The target was non-histone chromosomal protein 6.

Target sequence: MPKAAAKSKTTGKVEKRRAKKDPNAPKRGLSAYMFFANEQRENVREENPGVSFGQVGKILGERWKALSDKQRAPYEAKAAADKKRYEDEKQAYNAEADEEESS

Starting binder sequence: DDLIEEMERRFKKAVEILLEAEDDEADEIMEEIEQVFIEKIVKRAKKAKDEEEEREVDRAWLLFEEIQKNLYDILDEKEEAKERAARRRRRQ

Predicted starting complex, target first:
């Protein structure tokens, strides 16, 4: 069976604009701090109504540094799982791209 | 001694480090960079004695969140560029 070539005609400068995010490209996993901050940001705002964005950040950072190893462990586990999710999605994404090229 | 200036210098260095990092190292390096920024800002916040120093700390947290967003975007763009280059090599 002949392998059909790629899409014939296209605009010639499309590839330089491909730095724009592909919605199907996997996103890198979040750090443990990011999981903590995302989870706790709403609580900090509710406990401290009217504080500025920077004050919320200060509170989050101080709370993060005050956590014990046991208190940090769930967020580290979430980060590790998200890293594995990213690696699996990256492999699948790349394999899909390779199959398109081979056909 | 200026916290904001130090953070800007560290951000530029972090970009250089992440651009040269291997894919399997990037997450660990990112976490190390974040911990350094958090540590520096928390230390300065503990030493803040007046409203001006507290406002500097507040600005530092805002800058840190902007830096985090930029570093994640840089890593995503780097990965996409590497994949495009890898596909080109496989086509040759």
């Amino acid at each position: 069976m002949p392998k059909a070539a790629a899409k014939s005609k296209t605009t010639g400068k499309v590839e330089k604009r491909r730095a724009k995010k592909d919605p199907n490209a996997p996103k890198r996993g979040l750090s443990a701090y990011m999981f903590f901050a995302n989870e706790q940001r709403e609580n900090v705002r509710e406990e401290n109504p009217g504080v500025s964005f920077g004050q919320v950040g200060k509170i989050l950072g101080e709370r993060w540094k005050a956590l014990s190893d046991k208190q940090r462990a769930p967020y580290e586990a979430k980060a590790a799982a998200d890293k594995k999710r990213y690696e699996d999605e990256k492999q699948a994404y790349n394999a899909e791209a390779d199959e398109e090229e081979s056909s | 001694d200026d916290l904001i200036e130090e953070m800007e210098r560290r951000f530029k260095k972090a970009v250089e480090i992440l651009l040269e990092a291997e894919d399997d190292e990037a997450d660990e390096i990112m976490e190390e960079i974040e911990q350094v920024f958090i540590e520096k800002i928390v230390k300065r916040a503990k030493k803040a004695k007046d409203e001006e120093e507290e406002r500097e700390v507040d600005r530092a947290w805002l800058l840190f969140e902007e830096i985090q967003k930029n570093l994640y975007d840089i890593l995503d763009e780097k990965e996409e560029a590497k994949e495009r280059a890898a596909r080109r090599r496989r086509r040759q």

All structures and binding effects described here were computed, and none was measured.

The first round changed binder glutamate 34 to arginine and arginine 90 to asparagine, and the variant underperformed the starting design in silico. Glu34 had hydrogen-bonded to target Ser31, and Arg90 had formed a salt bridge with target Asp98. Reversing one charge and removing the other may have disrupted both, but the variant could not be placed reliably on the target, so its contacts were unknown.

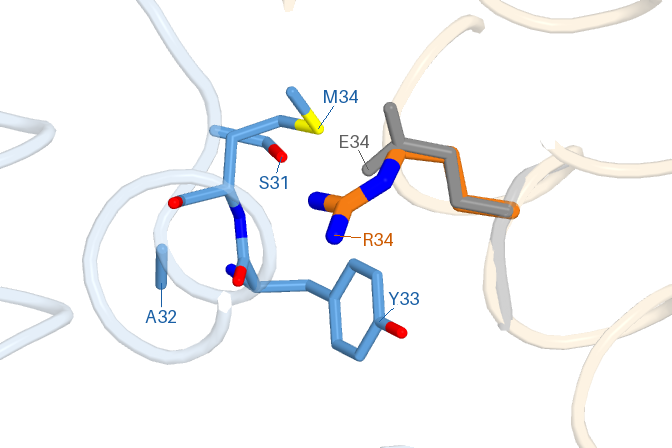
Binder glutamate 34 to arginine, overlaid on the earlier pose near target Ser31 and Tyr33, with the old side chain gray, the new one orange and target residues blue. Only one of the repeated predictions is pictured each time, with dashes for its possible hydrogen bonds; the text goes by what most predictions agree on, which may be fewer bonds.

In round two, binder aspartate 58 to asparagine and arginine 84 to lysine decreased predicted affinity relative to the starting design. Asp58 had rested against target Gly54, while Arg84 had only grazed target Ala19. These modest contacts did not explain the decrease, and the new binding geometry was uncertain.

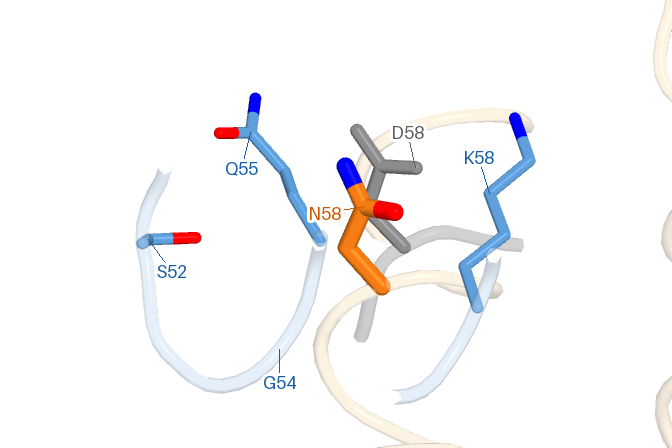
Binder aspartate 58 to asparagine, beside target Ser52, Gly54, Gln55 and Lys58.

Round three paired binder phenylalanine 64 to tyrosine with glutamate 79 to valine, and predicted affinity again decreased. Phe64 had lain against target Tyr33, and Glu79 against target Lys90. The added hydroxyl may have fitted poorly beside the target's ring, although without a dependable model of the complex neither substitution could be singled out.

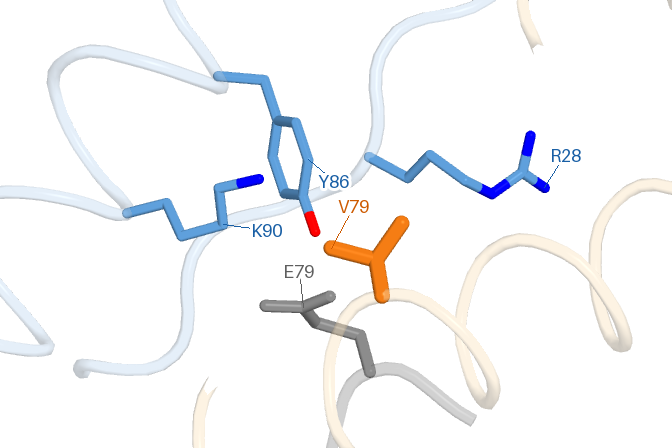
Binder glutamate 79 to valine, with target Arg28, Tyr86 and Lys90.

Binder valine 42 to alanine and arginine 90 to tyrosine, tried in round four, underperformed in silico. Val42 had packed against target Glu62. Alanine offers less surface for such packing, and tyrosine cannot form a salt bridge with target Asp98. Either loss could have mattered, but the variant's placement was unresolved.

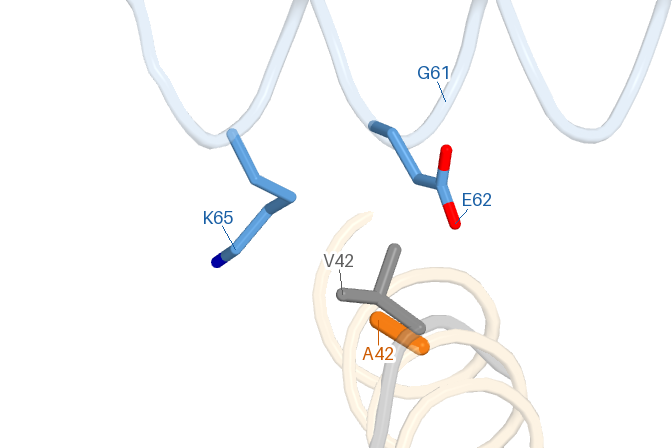
Binder valine 42 to alanine, overlaid on the earlier pose near target Gly61, Glu62 and Lys65.

Round five changed binder glutamate 31 to glutamine and arginine 90 to lysine, which decreased predicted affinity. Glu31 had brushed target Ser31 and Ala32. Lysine kept the positive charge that had paired with target Asp98, but it has less reach and fewer hydrogen-bond donors than arginine. The model was too uncertain to show whether that pairing survived.

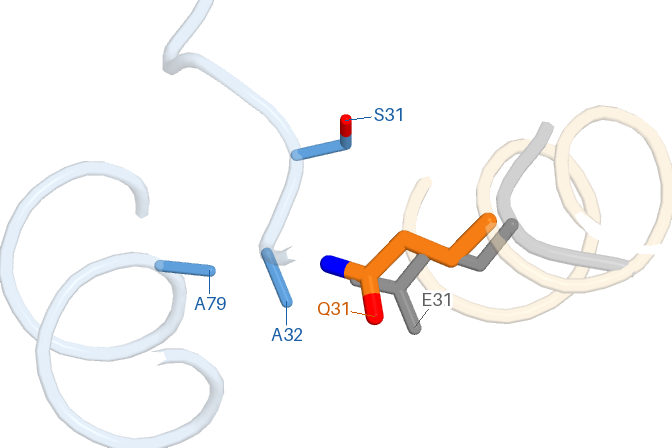
Binder glutamate 31 to glutamine, near target Ser31, Ala32 and Ala79.

With binder isoleucine 38 to glutamate and glutamate 79 to glutamine, the sixth variant underperformed in silico. Ile38, on the binder's second helix, had nestled against target Tyr33, Trp64 and Lys65. No trustworthy new arrangement emerged, but burying a carboxylate against this largely aromatic patch would plausibly be costly.

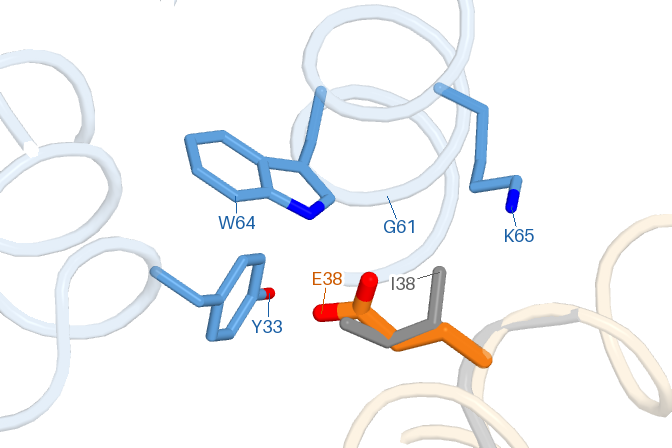
Binder isoleucine 38 to glutamate, overlaid on the earlier pose among target Tyr33, Gly61, Trp64 and Lys65.

Round seven introduced binder leucine 75 to isoleucine and arginine 91 to glutamine, and predicted affinity decreased. Leu75 had leaned on target Arg28, and Arg91 had formed a salt bridge with target Glu101. Altered branching or the lost charge might have been responsible, though the variant's own contacts could not be established.

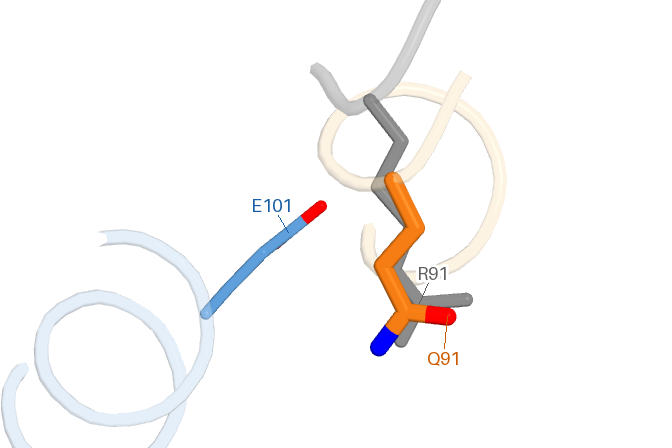
Binder arginine 91 to glutamine, overlaid on the earlier pose beside target Glu101.

In round eight, binder tyrosine 72 to threonine with arginine 90 to tyrosine underperformed in silico. Tyr72 had packed against target Leu30 and hydrogen-bonded to the backbone of target Ser31. Threonine was probably too short to do both, and the charge facing target Asp98 was also gone. The new complex was not reliably modelled.

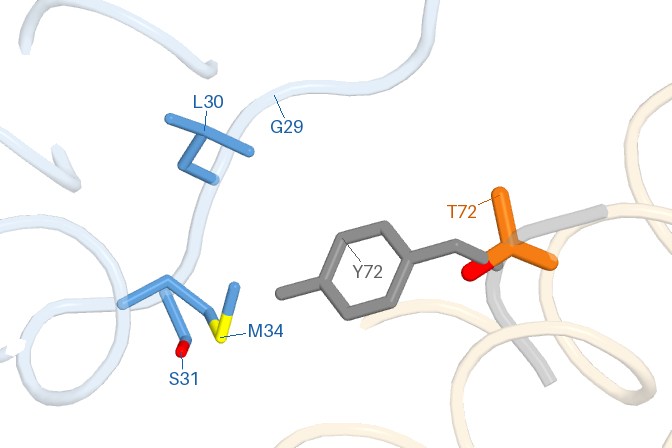
Binder tyrosine 72 to threonine, with target Gly29, Leu30, Ser31 and Met34.

The ninth round combined binder aspartate 58 to glutamine with arginine 90 to tyrosine, and predicted affinity decreased. The longer glutamine may have fitted poorly where Asp58 had approached target Gly54. However, the binding geometry was unclear, and removing the charge at binder position 90 was an equally possible cause.

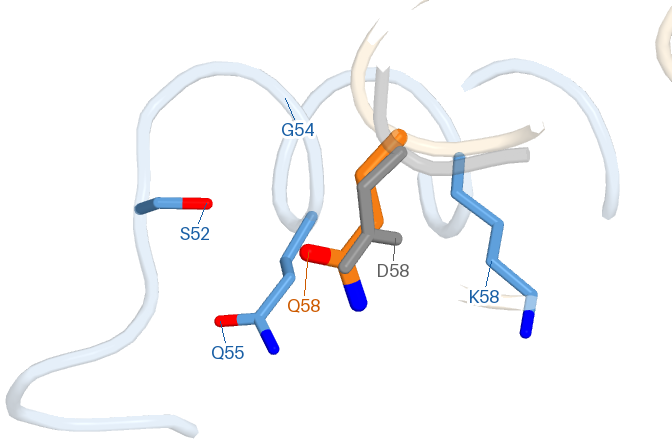
Binder aspartate 58 to glutamine, near target Ser52, Gly54, Gln55 and Lys58.

Binder glutamate 79 to aspartate and arginine 87 to leucine followed in round ten and underperformed in silico. The original side chains had reached target Lys90 and Ala97, respectively. Both replacements were shorter, but with no credible placement for the variant, the contacts left the cause open.

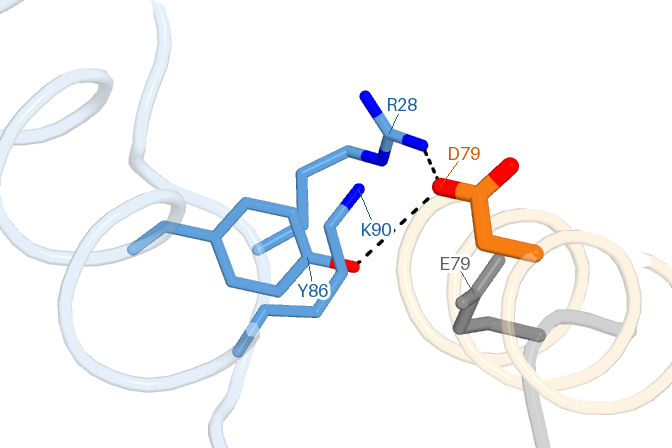
Binder glutamate 79 to aspartate, beside target Arg28, Tyr86 and Lys90.

Round eleven changed binder aspartate 27 to isoleucine and arginine 90 to tryptophan, decreasing predicted affinity. Asp27 had formed a salt bridge with target Arg28, as Arg90 had with target Asp98. Hydrophobic replacements could sustain neither, a likely explanation even though their positions were uncertain. The starting sequence remained the best design so far.

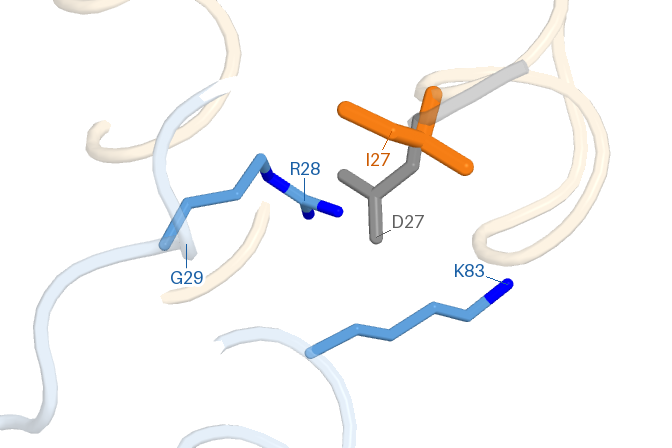
Binder aspartate 27 to isoleucine, overlaid on the earlier pose near target Arg28, Gly29 and Lys83.

In round twelve, binder leucine 62 to alanine and aspartate 76 to asparagine outperformed the starting design in silico. Asp76 had made only glancing contact with target Arg28, whereas Asn76 hydrogen-bonded to its backbone. An amide can donate as well as accept hydrogen bonds, which may have suited this target loop. Ala62 still met target Phe53 despite its smaller size, although the salt bridge from binder Glu65 to target Arg41 was lost. The effects of the two substitutions could not be separated, and both were carried forward.

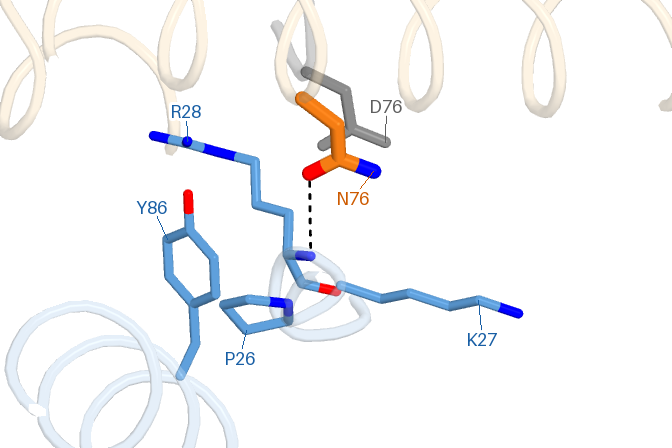
Binder aspartate 76 to asparagine, with target Pro26, Lys27, Arg28 and Tyr86.

Round thirteen added binder phenylalanine 64 to methionine and glutamate 80 to alanine, and predicted affinity decreased sharply from that of the best design so far. Phe64 had contacted target Tyr33, and Glu80 had lain against target Ala25. Trading a rigid ring for a flexible chain while truncating the glutamate may have loosened separate parts of the interface. The variant could not be positioned with confidence and was discarded.

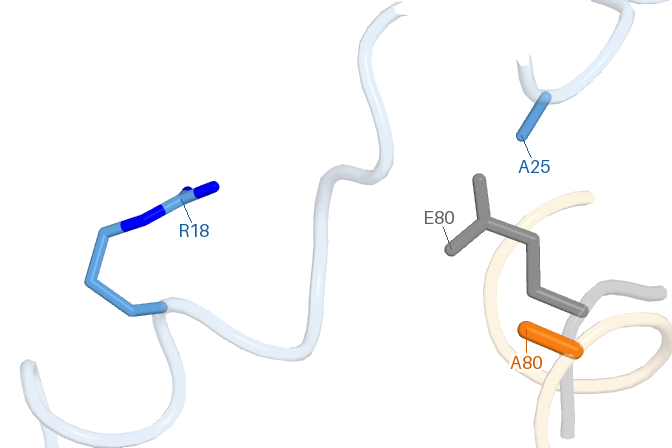
Binder glutamate 80 to alanine, near target Arg18 and Ala25.

The fourteenth variant carried binder aspartate 58 to leucine, tryptophan 61 to leucine and alanine 62 to valine, and it underperformed by a wide margin in silico. Trp61 had covered target Gly54, Gly57, Lys58 and Gly61, with binder Asp58 and Ala62 against target Gly54 and Phe53. Glycines leave a helix face open to a broad, flat ring, which leucine probably could not replace. Valine also favors helices less than alanine does. No dependable structure was available to distinguish these explanations.

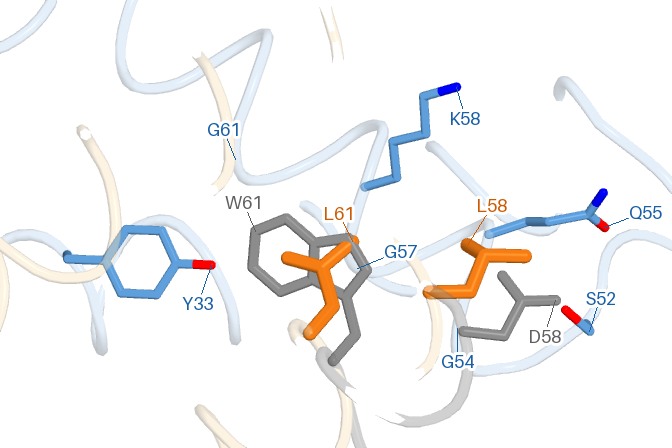
Binder tryptophan 61 to leucine and aspartate 58 to leucine, along target Gly54, Gly57, Lys58 and Gly61.

Binder alanine 45 to serine and alanine 85 to arginine, in round fifteen, increased predicted affinity. Ala45 had packed against target Lys58, whereas Ser45 only skimmed target Lys58 and Glu62, and position 85 had no persistent target contact before or after. These local contacts did not explain the gain. Elsewhere, binder Glu65 recovered its salt bridge with target Arg41, suggesting an indirect effect. Both substitutions were retained.

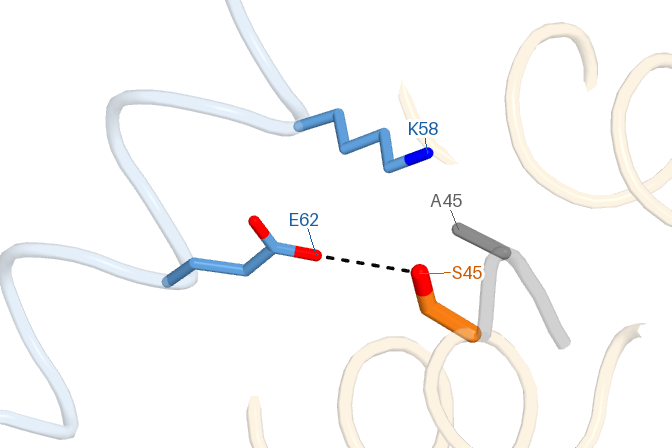
Binder alanine 45 to serine, beside target Lys58 and Glu62.

Round sixteen changed binder lysine 40 to phenylalanine, glutamate 79 to serine and glutamate 83 to methionine, and the variant outperformed the best design so far in silico. Position 79 exchanged a salt bridge with target Lys90 for a hydrogen bond to target Arg28. Where Glu83 had touched target Tyr93, Met83 also reached target Pro26 and Lys90, plausibly because a flexible nonpolar chain suited the rings and the lysine's hydrocarbon stem. Neither residue at position 40 engaged the target consistently. Binder Glu31 and Gln68 also gained packing against target Ser31 and Tyr33, respectively. All three substitutions were kept, with their individual contributions unknown.

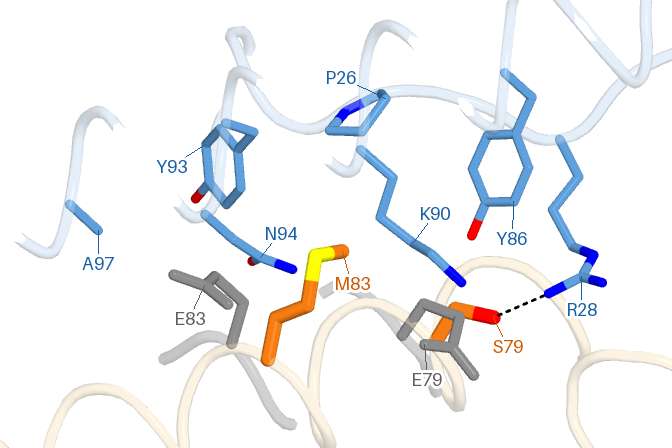
Binder glutamate 83 to methionine and glutamate 79 to serine, among target Pro26, Arg28, Lys90 and Tyr93.

In round seventeen, binder tryptophan 61 to aspartate and phenylalanine 64 to valine greatly decreased predicted affinity. They removed the rings that had lain on the target's glycine-rich helix face and on its Tyr33. The new geometry was undetermined, but a small, charged aspartate would be expected to cover that face poorly. As in round fourteen, the loss of Trp61 was not tested alone.

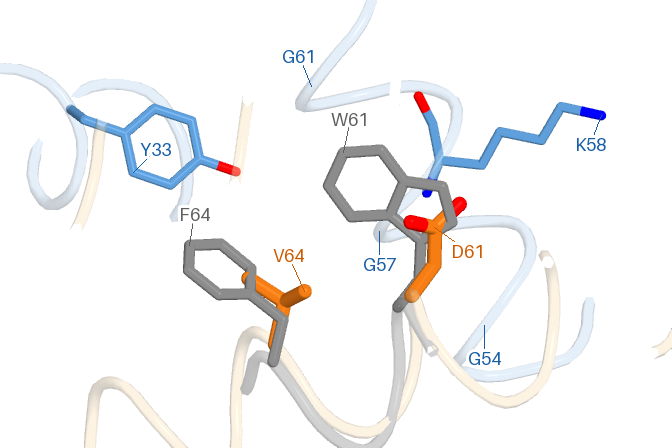
Binder tryptophan 61 to aspartate and phenylalanine 64 to valine, with target Tyr33, Gly54, Gly57, Lys58 and Gly61.

Round eighteen combined binder aspartate 27 to glutamine, phenylalanine 64 to isoleucine and arginine 84 to glutamine, which together underperformed in silico. Position 27 traded its salt bridge with target Arg28 for a hydrogen bond to the backbone of target Gly29, and Ile64 did not maintain the contact with target Tyr33. Arg84 had bonded to the backbone of target Lys20, whereas Gln84 touched target Ala19 and hydrogen-bonded to target Tyr93. The new neutral contacts apparently did not compensate for those lost, and the variant was set aside.

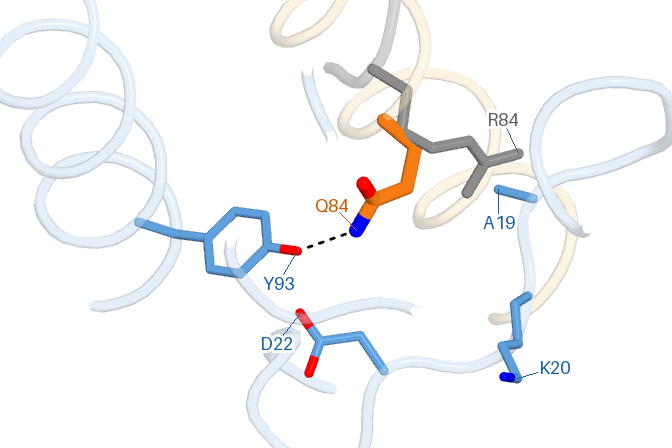
Binder arginine 84 to glutamine, near target Ala19, Lys20, Asp22 and Tyr93.

With binder glutamine 35 to glutamate and isoleucine 41 to leucine in round nineteen, predicted affinity increased. Gln35 had lacked a stable partner, but Glu35 formed salt bridges with target Lys65 and Arg72 and a hydrogen bond to target Trp64. A carboxylate complements such a basic patch, making it a plausible contributor. Position 41 made no lasting target contact in either form, though an indirect effect remained possible. Binder Val42 and Ser45 settled against target Glu62 and Lys58, and binder Asp58 gained a hydrogen bond to target Ser52, while binder Phe64 lost its contact with target Tyr33. Both substitutions were kept.

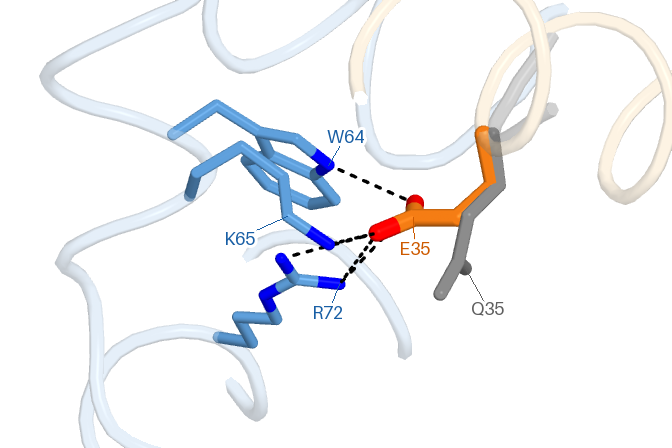
Binder glutamine 35 to glutamate, with target Trp64, Lys65 and Arg72.

This variant, carrying the substitutions of rounds twelve, fifteen, sixteen and nineteen, was the best overall. It far outperformed the starting design in silico, and its interface was modelled with confidence.

Final binder sequence: DDLIEEMERRFKKAVEILLEAEDDEADEIMEEIEEVFIEFLVKRSKKAKDEEEEREVDRAWALFEEIQKNLYDILNEKSEAKMRRARRRRRQ

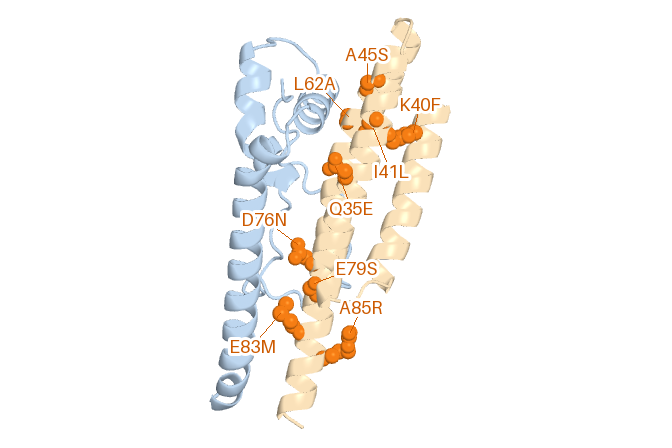
The whole final complex, with the target pale blue, the binder pale orange and side chains that differ from the start shown as orange spheres.

Overall, the predictions favored acidic binder residues opposite the target's basic ones: Asp23 and Asp27 at target Arg28, Glu35 at target Lys65 and Arg72, and Glu65 at target Arg41. Binder Arg90 supplied the opposite charge for target Asp98. Nonpolar packing came from a broad ring at binder position 61 on the glycine-rich helix, Ile38 against target Tyr33 and Trp64, Tyr72 against target Leu30 and Met34, and Met83 against target Pro26 and Tyr93. Small, neutral polar residues at binder positions 76 and 79 provided hydrogen bonds to target Arg28, and alanine sufficed at binder position 62.

The predictions disfavored variants that put a charge at binder position 38, shortened Tyr72, or replaced Asp27, Asp58 or Arg90, and the largest decreases accompanied removal of the rings at binder positions 61 or 64. Every variant replacing binder Phe64 underperformed in silico, although that residue's role was uncertain because its target contact was absent from the final model. Since no substitution was tested alone, these preferences rested on combinations of changes and their modelled contacts.